User: The target is the putative methyltransferase YMR310C from Saccharomyces cerevisiae.

Target sequence: MSSTRKFKKVEKPLSQTRHYSLCIPTTLVSDCRNLSQITHKVYQVAKFASLFNVSEVVILEDNSQVDATKKKISTAKLILALLQYFVTPPYLRNTVFNEKFRPYLTAASKLPRLSTLPFTRYQKQDHGRYREGLTIKMQKPTLARKKIGKVFKQTKYINIGKSKALALQSQLVPINARVTIDTITRKIVSPQEAYGDFTGLDSQYGYYTRIASSFTDLFMKGPLKEGYTQSVYVPLTTRDTSIPELSSLPTAETNPHILLVFSTWDTLARAFKLDQDQFVDCQGPQEFFDAQLPCPVSNSDVADAIPMTLTTLSTVF

Starting nanobody, numbered sequentially along the chain: DVQLVESGGGLVQPGGSLRLSCAASGFTFSNYAVGWFRQAPGKEREFIGSISGSGKAQFYAVSEKGRFTISRDNSKNTLYLQMNSLRPEDTAVYYCAAQEGGAKPTGYDYWGQGTLVTVSS

In silico complex, binder last:
Amino acid sequence: MSSTRKFKKVEKPLSQTRHYSLCIPTTLVSDCRNLSQITHKVYQVAKFASLFNVSEVVILEDNSQVDATKKKISTAKLILALLQYFVTPPYLRNTVFNEKFRPYLTAASKLPRLSTLPFTRYQKQDHGRYREGLTIKMQKPTLARKKIGKVFKQTKYINIGKSKALALQSQLVPINARVTIDTITRKIVSPQEAYGDFTGLDSQYGYYTRIASSFTDLFMKGPLKEGYTQSVYVPLTTRDTSIPELSSLPTAETNPHILLVFSTWDTLARAFKLDQDQFVDCQGPQEFFDAQLPCPVSNSDVADAIPMTLTTLSTVF
Amino acid sequence: DVQLVESGGGLVQPGGSLRLSCAASGFTFSNYAVGWFRQAPGKEREFIGSISGSGKAQFYAVSEKGRFTISRDNSKNTLYLQMNSLRPEDTAVYYCAAQEGGAKPTGYDYWGQGTLVTVSS
């Protein structure tokens, strides 16, 4: 799990586009026998989420699965840490992730970097003007005397993977936060300003990640102030759910936030049951989905269903 | 043209009850899920609860645990919020909202202008 602090929720999308949030269940890795297989499965999710500029990946906990790997951290926390790792600049990885996660990230370090991320590719046009950074501690001058002084909770210093931290021109920001920096003006900038058509939710490049512990957490605890415009069920097995088939999506000009839930019905039902005292006369999760898509392939794997679904949405809708 | 108009707000003492109404017009009310939200001064708008178009499926935020009841009368195109055991922290502007689709706590297309509820001793 990343130890970085998240910025405030974004009040308005960075660009006029359809923003997608992917919900994936922890059962994504239920057929994995070791950390390497888990890591590869999560890498596939990160790869396609990054390729399609997905704004958020939400991990829905399903504690029904047997953990064959006998790891000390939960499956949800492992998936979260791996997703965050794949969108973390290599030069920040040792700072962002605490050492207790190091054994779980060894397989990830051997996988190819995601080339669609701007900080893993060099482009001559910008010559490194924009960089991803991590805000770091600033100490009062009294530390030079004879005892450890208090550390400010805000800072002007940013670790950009160089020998010397970059000092912000006139801003103070919270420590331990990911940021995008214009190294010439020494100001924090949006990822869209730095890299172009980016649909992110934070002041950092890459999808936002979170764990939803229950069905209502999925909808209520999202990163966006206004929440999701639409919720779409993407079934992994053929099942009659009475949810209407998706016929249209809101236009890009309205900046909709579309939640795509890749799951079996059984996983949703278990998550729904955890919140049952918040519901009256509800027959099940179907009451909270606006639409569904057809199951792409019977017994679809989530990692395969993601690119199939996103391609369909971008080309057909 | 679509309208949602809240009424029934006012001043009430702690421990009291109040019933808010929301009159809807300009759309087929029974096809829409509807919900109640509130916004206290200086705070973000928060979800209270929602009810499906048929009126059978209801969803409530945890913080309202048993104190608030949502209902609708589709023959009168009206949504209701019964609030009991009111506390000073319930002081807020209360909004009704409607969406075509499921009863999820987000994605509401139409909003009323709000009615003020003040709970003070």
């Amino acid at each position: 799990m990343s130890s970085t602090r998240k910025f405030k929720k974004v009040e308005k999308p960075l660009s006029q586009t359809r923003h997608y949030s992917l919900c994936i269940p922890t059962t994504l890795v239920s057929d994995c026998r070791n950390l390497s297989q888990i890591t590869h499965k999560v890498y596939q999710v990160a790869k396609f989420a990054s390729l399609f500029n997905v704004s958020e990946v939400v991990i829905l906990e399903d504690n029904s699965q047997v953990d064959a790997t006998k790891k000390k951290i939960s499956t949800a926390k492992l998936i979260l840490a791996l997703l965050q790792y794949f969108v973390t600049p290599p030069y920040l990885r040792n700072t962002v992730f605490n050492e207790k996660f190091r054994p779980y990230l060894t397989a990830a370090s051997k996988l190819p970097r995601l080339s669609t991320l701007p900080f893993t590719r060099y482009q001559k046009q910008d010559h490194g003007r924009y960089r991803e950074g991590l805000t770091i501690k600033m100490q009062k001058p009294t530390l030079a005397r004879k005892k450890i002084g208090k550390v400010f909770k805000q800072t002007k210093y940013i670790n950009i993977g160089k020998s010397k931290a970059l000092a912000l021109q006139s801003q103070l920001v919270p420590i331990n936060a990911r940021v995008t920096i214009d190294t010439i003006t020494r100001k924090i900038v949006s990822p869209q300003e730095a890299y172009g058509d980016f649909t992110g939710l934070d002041s950092q490049y890459g999808y936002y990640t979170r764990i939803a512990s229950s069905f209502t957490d999925l909808f209520m605890k999202g990163p966006l102030k206004e929440g999701y415009t639409q919720s779409v069920y993407v079934p992994l097995t053929t099942r009659d759910t009475s949810i209407p088939e998706l016929s249209s999506l809101p236009t890009a000009e309205t900046n909709p936030h579309i939640l795509l839930v890749f799951s079996t019905w059984d996983t949703l039902a278990r998550a729904f049951k955890l919140d049952q005292d918040q519901f009256v006369d509800c027959q099940g999760p179907q009451e909270f989905f606006d639409a569904q898509l057809p199951c792409p392939v019977s017994n679809s794997d989530v990692a395969d269903a993601i690119p199939m679904t996103l391609t369909t949405l971008s080309t057909v809708f | 043209d679509v309208q949602l108009v809240e009424s029934g707000g006012g001043l009430v003492q702690p421990g009291g009850s109040l019933r808010l109404s929301c009159a809807a017009s300009g759309f087929t009310f029974s096809n829409y899920a509807v919900g109640w939200f509130r916004q206290a001064p200086g705070k973000e708008r928060e979800f209270i609860g929602s009810i499906s178009g048929s009126g059978k499926a209801q969803f409530y935020a945890v913080s309202e645990k048993g104190r608030f009841t949502i209902s609708r009368d589709n023959s009168k195109n009206t949504l209701y919020l019964q609030m009991n055991s009111l506390r000073p922290e319930d002081t807020a502007v209360y909004y009704c909202a409607a969406q075509e689709g499921g009863a999820k706590p987000t994605g509401y297309d139409y909003w009323g202008q709000g009615t003020l509820v003040t709970v003070s001793s």

All structures and binding effects here are computed, and only experiments could confirm them.

The first step is Phe59Tyr in the binder's CDR2, where the ring nestles among the target's Thr216, Met220, Gln278, Phe279 and Phe288. What happens?

Advisor: The variant underperforms badly in silico, with no reliable placement on the target. The added hydroxyl probably lacks room or a hydrogen-bonding partner in this largely hydrophobic pocket.

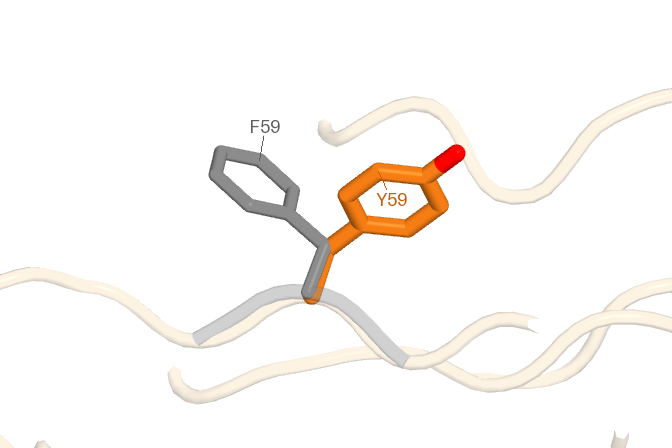
Phe59Tyr with the old binder overlaid on the new pose, the old side chain gray and the new orange; target residues, blue in close-ups, are too distant to appear. Here and below, any dashes link polar atoms that lie close in one sampled model; the text goes by what most predictions agree on, which may be fewer bonds.

User: In CDR3, Gln99 only grazes the target's Asp290. What does Gln99Glu do?

Advisor: It is predicted to weaken binding greatly, and the bound arrangement becomes uncertain. Repulsion between the new carboxylate and Asp290 is a plausible cause.

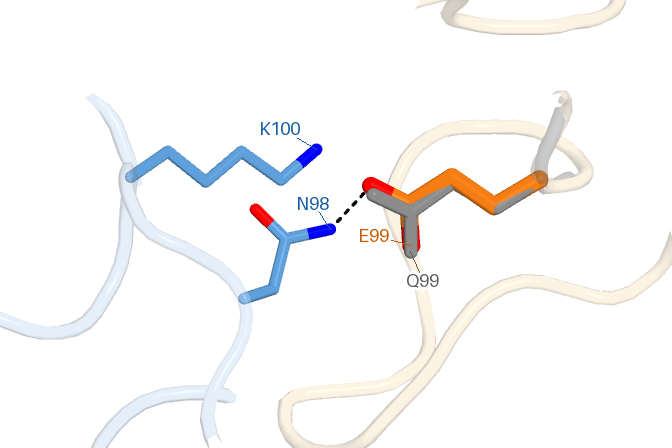
Gln99Glu, with the old binder overlaid on the new pose, and the target's Asn98 and Lys100.

User: Ala103 in CDR3 shares a backbone hydrogen bond with the target's Glu287. How about Ala103Lys?

Advisor: It comes out far behind in the prediction, leaving no trustworthy contacts to inspect. A long, charged side chain may fit poorly where the two backbones meet, even with an acidic residue nearby.

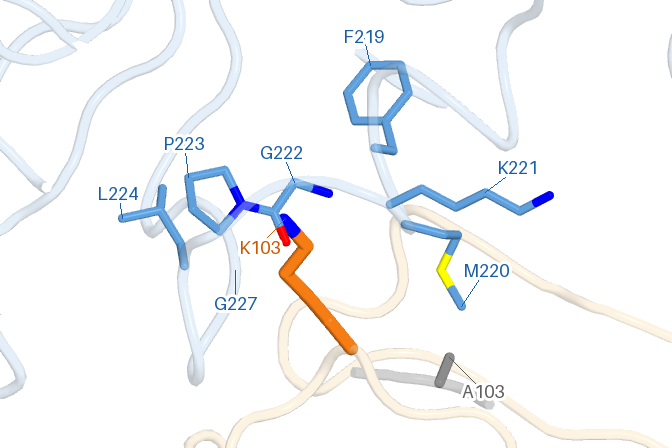
Ala103Lys, with the old binder overlaid on the new pose, and target residues including Phe219, Met220 and Leu224.

User: Glu100, also in CDR3, brushes the target's Asp290. What follows from Glu100Lys?

Advisor: This variant outperforms the start in silico and becomes the parent sequence. Lys100 has no lasting contact with the target, so the benefit may come from removing a negative charge near Asp290. Elsewhere, the backbone of binder Ala103 gains a hydrogen bond to target Glu287, while binder Lys104 loses its packing against Asp290 and binder Thr106 its hydrogen bond to target Tyr228.

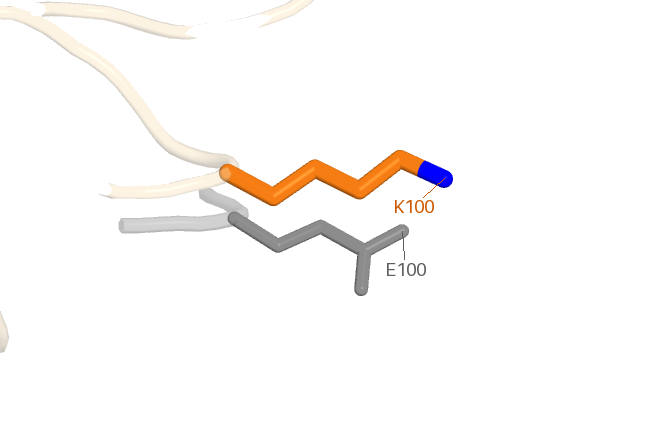
Glu100Lys, with no target residue near enough to be drawn.

User: Lys104 in CDR3 lies against the target's Phe288 and forms a salt bridge with its Asp290. How does Lys104Tyr fare?

Advisor: It is predicted to bind far more weakly than the parent sequence, and no dependable complex emerges. Tyrosine cannot keep the salt bridge, and its rigid ring may not fit where the flexible lysine lies.

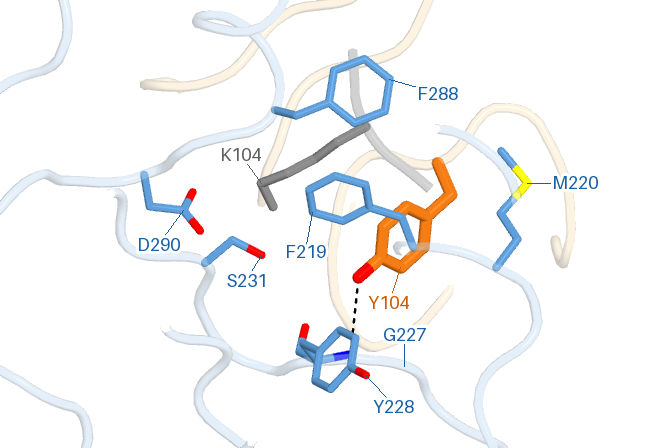
Lys104Tyr among target residues including Phe219, Tyr228, Phe288 and Asp290.

User: Gly102 in CDR3 makes only glancing contact with the target's Glu287. What about Gly102His?

Advisor: The prediction puts it far behind, without settling on a binding mode. The ring may be too bulky for this part of the loop.

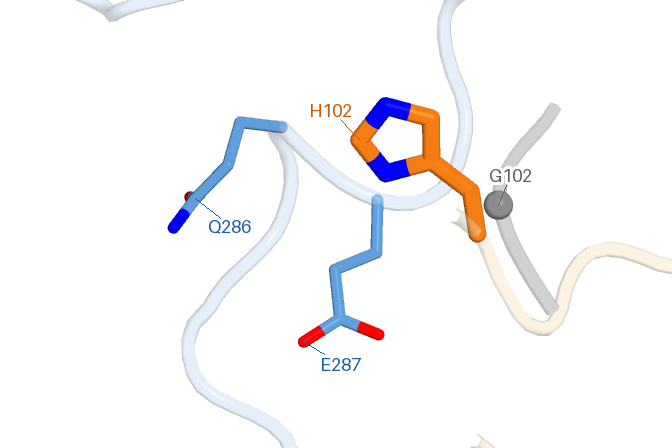
Gly102His with the target's Gln286 and Glu287.

User: And Gly102Asp, replacing that same glycine?

Advisor: It underperforms by a wide margin in silico, again with an uncertain placement. A carboxylate here would likely be repelled by the target's Glu287 and Asp290.

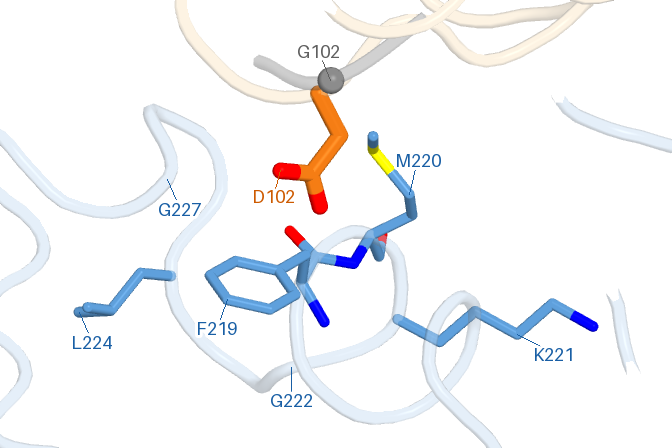
Gly102Asp, with the old binder overlaid on the new pose, and target residues including Phe219, Met220 and Lys221.

User: What does Gly102Ser do there?

Advisor: It is predicted to strengthen binding and joins Glu100Lys in the parent sequence. Ser102 rests against the target's Phe288, Phe289 and Asp290, hydrogen bonding to Asp290 through both backbone and side chain. Binder Lys104 picks up contacts with target Phe219, Thr229 and Gln230, although binder Ala103 gives up its added bond to Glu287 and binder Pro105 leaves Phe288. Serine probably suits the site because it is smaller than histidine and, unlike aspartate, offers a neutral hydrogen-bond donor.

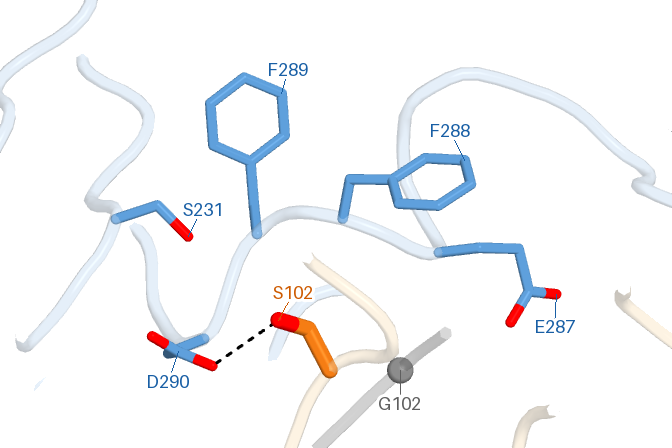
Gly102Ser with the target's Ser231, Glu287, Phe288, Phe289 and Asp290.

User: Ala103Val/Gly107Tyr changes CDR3 in two places. Ala103 bonds to the backbone of target Glu287 and touches Phe288, while Gly107 bonds to the backbone of target Tyr228. What is the result?

Advisor: The pair comes out about level in the prediction and is not kept. Val103 retains alanine's contacts and adds packing against Glu287. Tyr107 shifts its backbone bond to target Glu226 and leans on the neighbouring Thr229. In the framework, losses include Arg45's salt bridge to Glu226 and Phe47's contact with target Met220. Gains and losses may cancel, but the effects of the two edits cannot be separated.

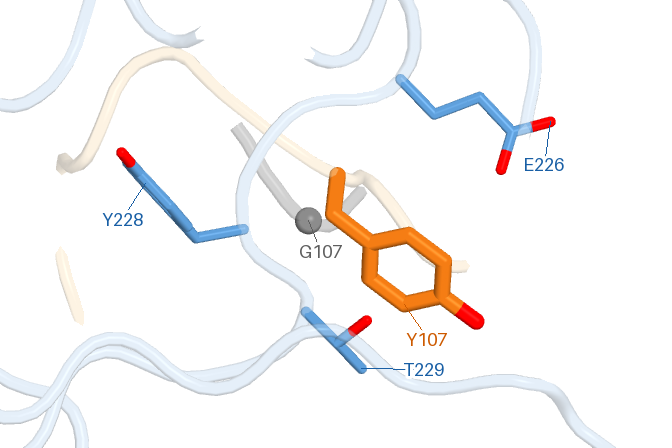
Gly107Tyr with the target's Glu226, Tyr228 and Thr229.

User: Ala57 in CDR2 sits against the target's Cys282 and Glu287. How does Ala57Lys compare?

Advisor: Binding is predicted to be much weaker, and the nanobody has no convincing position on the target. The contacts do not explain this, since lysine could in principle pair with Glu287.

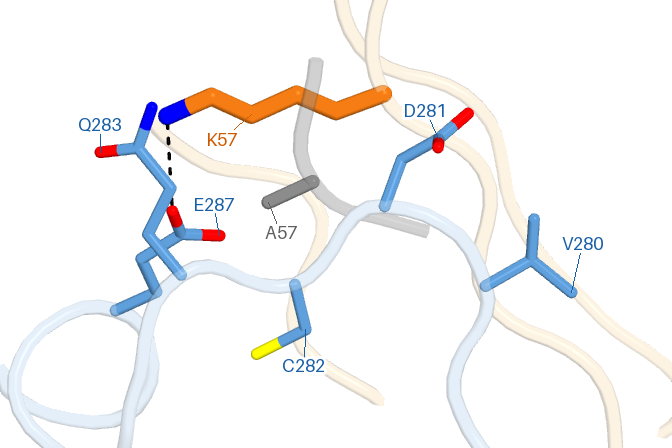
Ala57Lys with target residues including Asp281, Cys282 and Glu287.

User: Ala57Ser/Ala103Ile replaces that same CDR2 alanine and the CDR3 alanine beside the target's Glu287 and Phe288. What happens?

Advisor: This step comes out slightly ahead in the prediction, so both edits enter the parent sequence. Ser57 stays against target Cys282 and hydrogen bonds to Glu287 and the backbone of Asp281. Ile103 keeps the backbone bond and packs against both Glu287 and Phe288. Binder Lys104 trades its bond to target Thr229 for contact with Ser231. The small gain could reflect the new hydrogen bonds, the fuller packing or both.

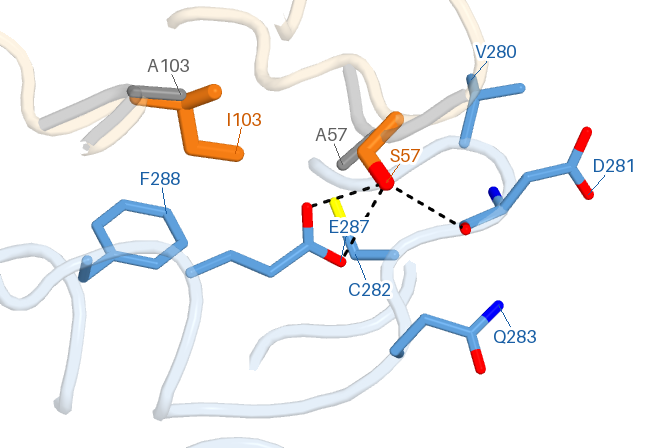
Ala57Ser/Ala103Ile with target residues including Asp281, Cys282, Glu287 and Phe288.

User: With Ile103 now lying against the target's Glu287 and Phe288, what does Ile103Leu change?

Advisor: Predicted binding is about the same, and isoleucine stays. Leucine makes the same contacts, though binder Ser102 and Lys104 lose some packing. The position seems indifferent to where this aliphatic side chain branches.

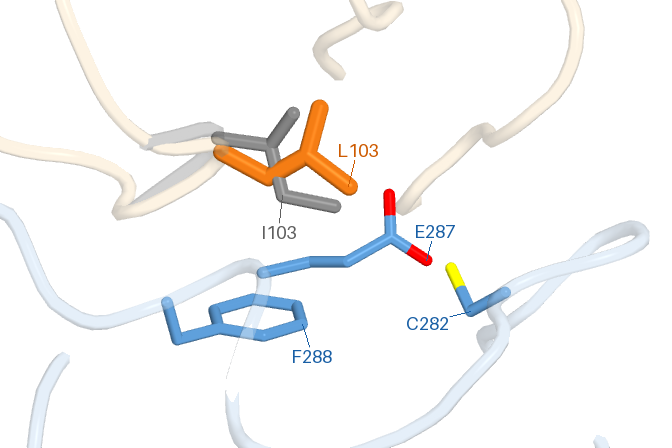
Ile103Leu with the target's Cys282, Glu287 and Phe288.

User: Ser57 hydrogen bonds to the target's Asp281 and Glu287 and touches its Cys282. How about Ser57Lys?

Advisor: It roughly ties with the parent sequence in silico, so serine remains. Lys57 lies along Cys282 and Glu287 and forms a salt bridge with the latter, perhaps offsetting the lost hydrogen bonds. The earlier Lys57 variant, which falls far behind, differs only in having alanine instead of isoleucine at binder position 103. Tolerance of lysine therefore appears to depend on that residue, which also contacts Glu287.

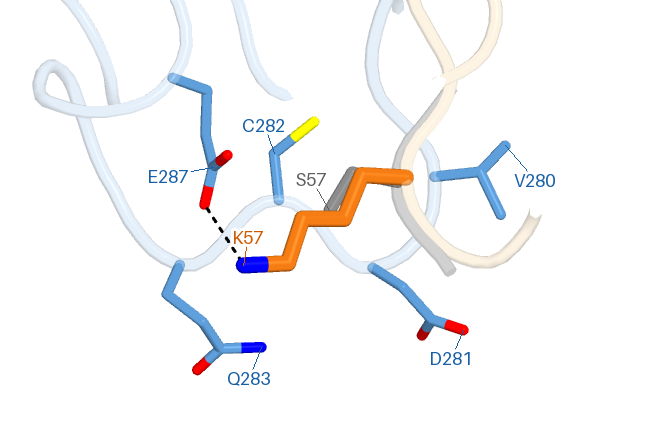
Ser57Lys with target residues including Asp281, Cys282 and Glu287.

User: Gly101 in CDR3 has no persistent contact with the target. What does Gly101Asn do?

Advisor: It leaves predicted binding essentially unchanged and is not carried forward. Asn101 packs against target Asp290 while binder Ser102 stops doing so, which may amount to an even exchange.

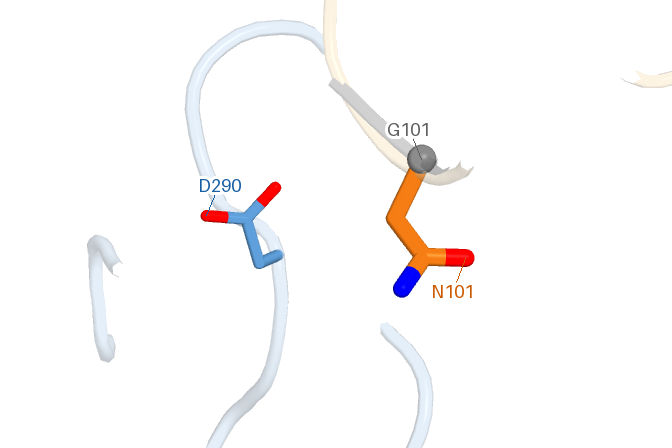
Gly101Asn with the target's Asp290.

User: Which design ranks highest overall?

Advisor: The one carrying Ala57Ser/Glu100Lys/Gly102Ser/Ala103Ile. It is predicted to bind far more tightly than the start, with a confidently modelled interface.

Its sequence: DVQLVESGGGLVQPGGSLRLSCAASGFTFSNYAVGWFRQAPGKEREFIGSISGSGKSQFYAVSEKGRFTISRDNSKNTLYLQMNSLRPEDTAVYYCAAQKGSIKPTGYDYWGQGTLVTVSS

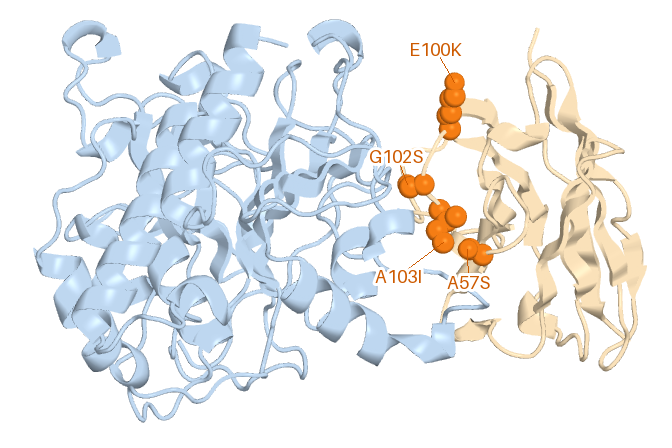
The whole final complex, with the target pale blue, the binder pale orange and the side chains that differ from the start as orange spheres.

User: What does this target want from a binder?

Advisor: The predictions favor a hydrophobic centre surrounded by backbone hydrogen bonds. The binder's Phe59 and Pro105 together cover the target's Phe219, Met220, Phe279 and Phe288. Binder Gln58, Tyr60, Ile103 and Gly107 pair with the backbones of target Val280, Gln278, Glu287 and Tyr228, respectively.

Near the target's Asp290, they favor a CDR3 with a small neutral donor such as serine at 102, a salt-bridging lysine at 104, and lysine over glutamate at 100. Binder position 103 accommodates aliphatic side chains, with isoleucine and leucine about equal. Serine suits binder position 57 alongside Ile103, whereas lysine there is tolerated with Ile103 but not with Ala103.

The binder residues to avoid, by these predictions, are tyrosine at 59 or 104, lysine at 103, histidine at 102, and acidic side chains at 99, 100 or 102, close to an already acidic part of the target.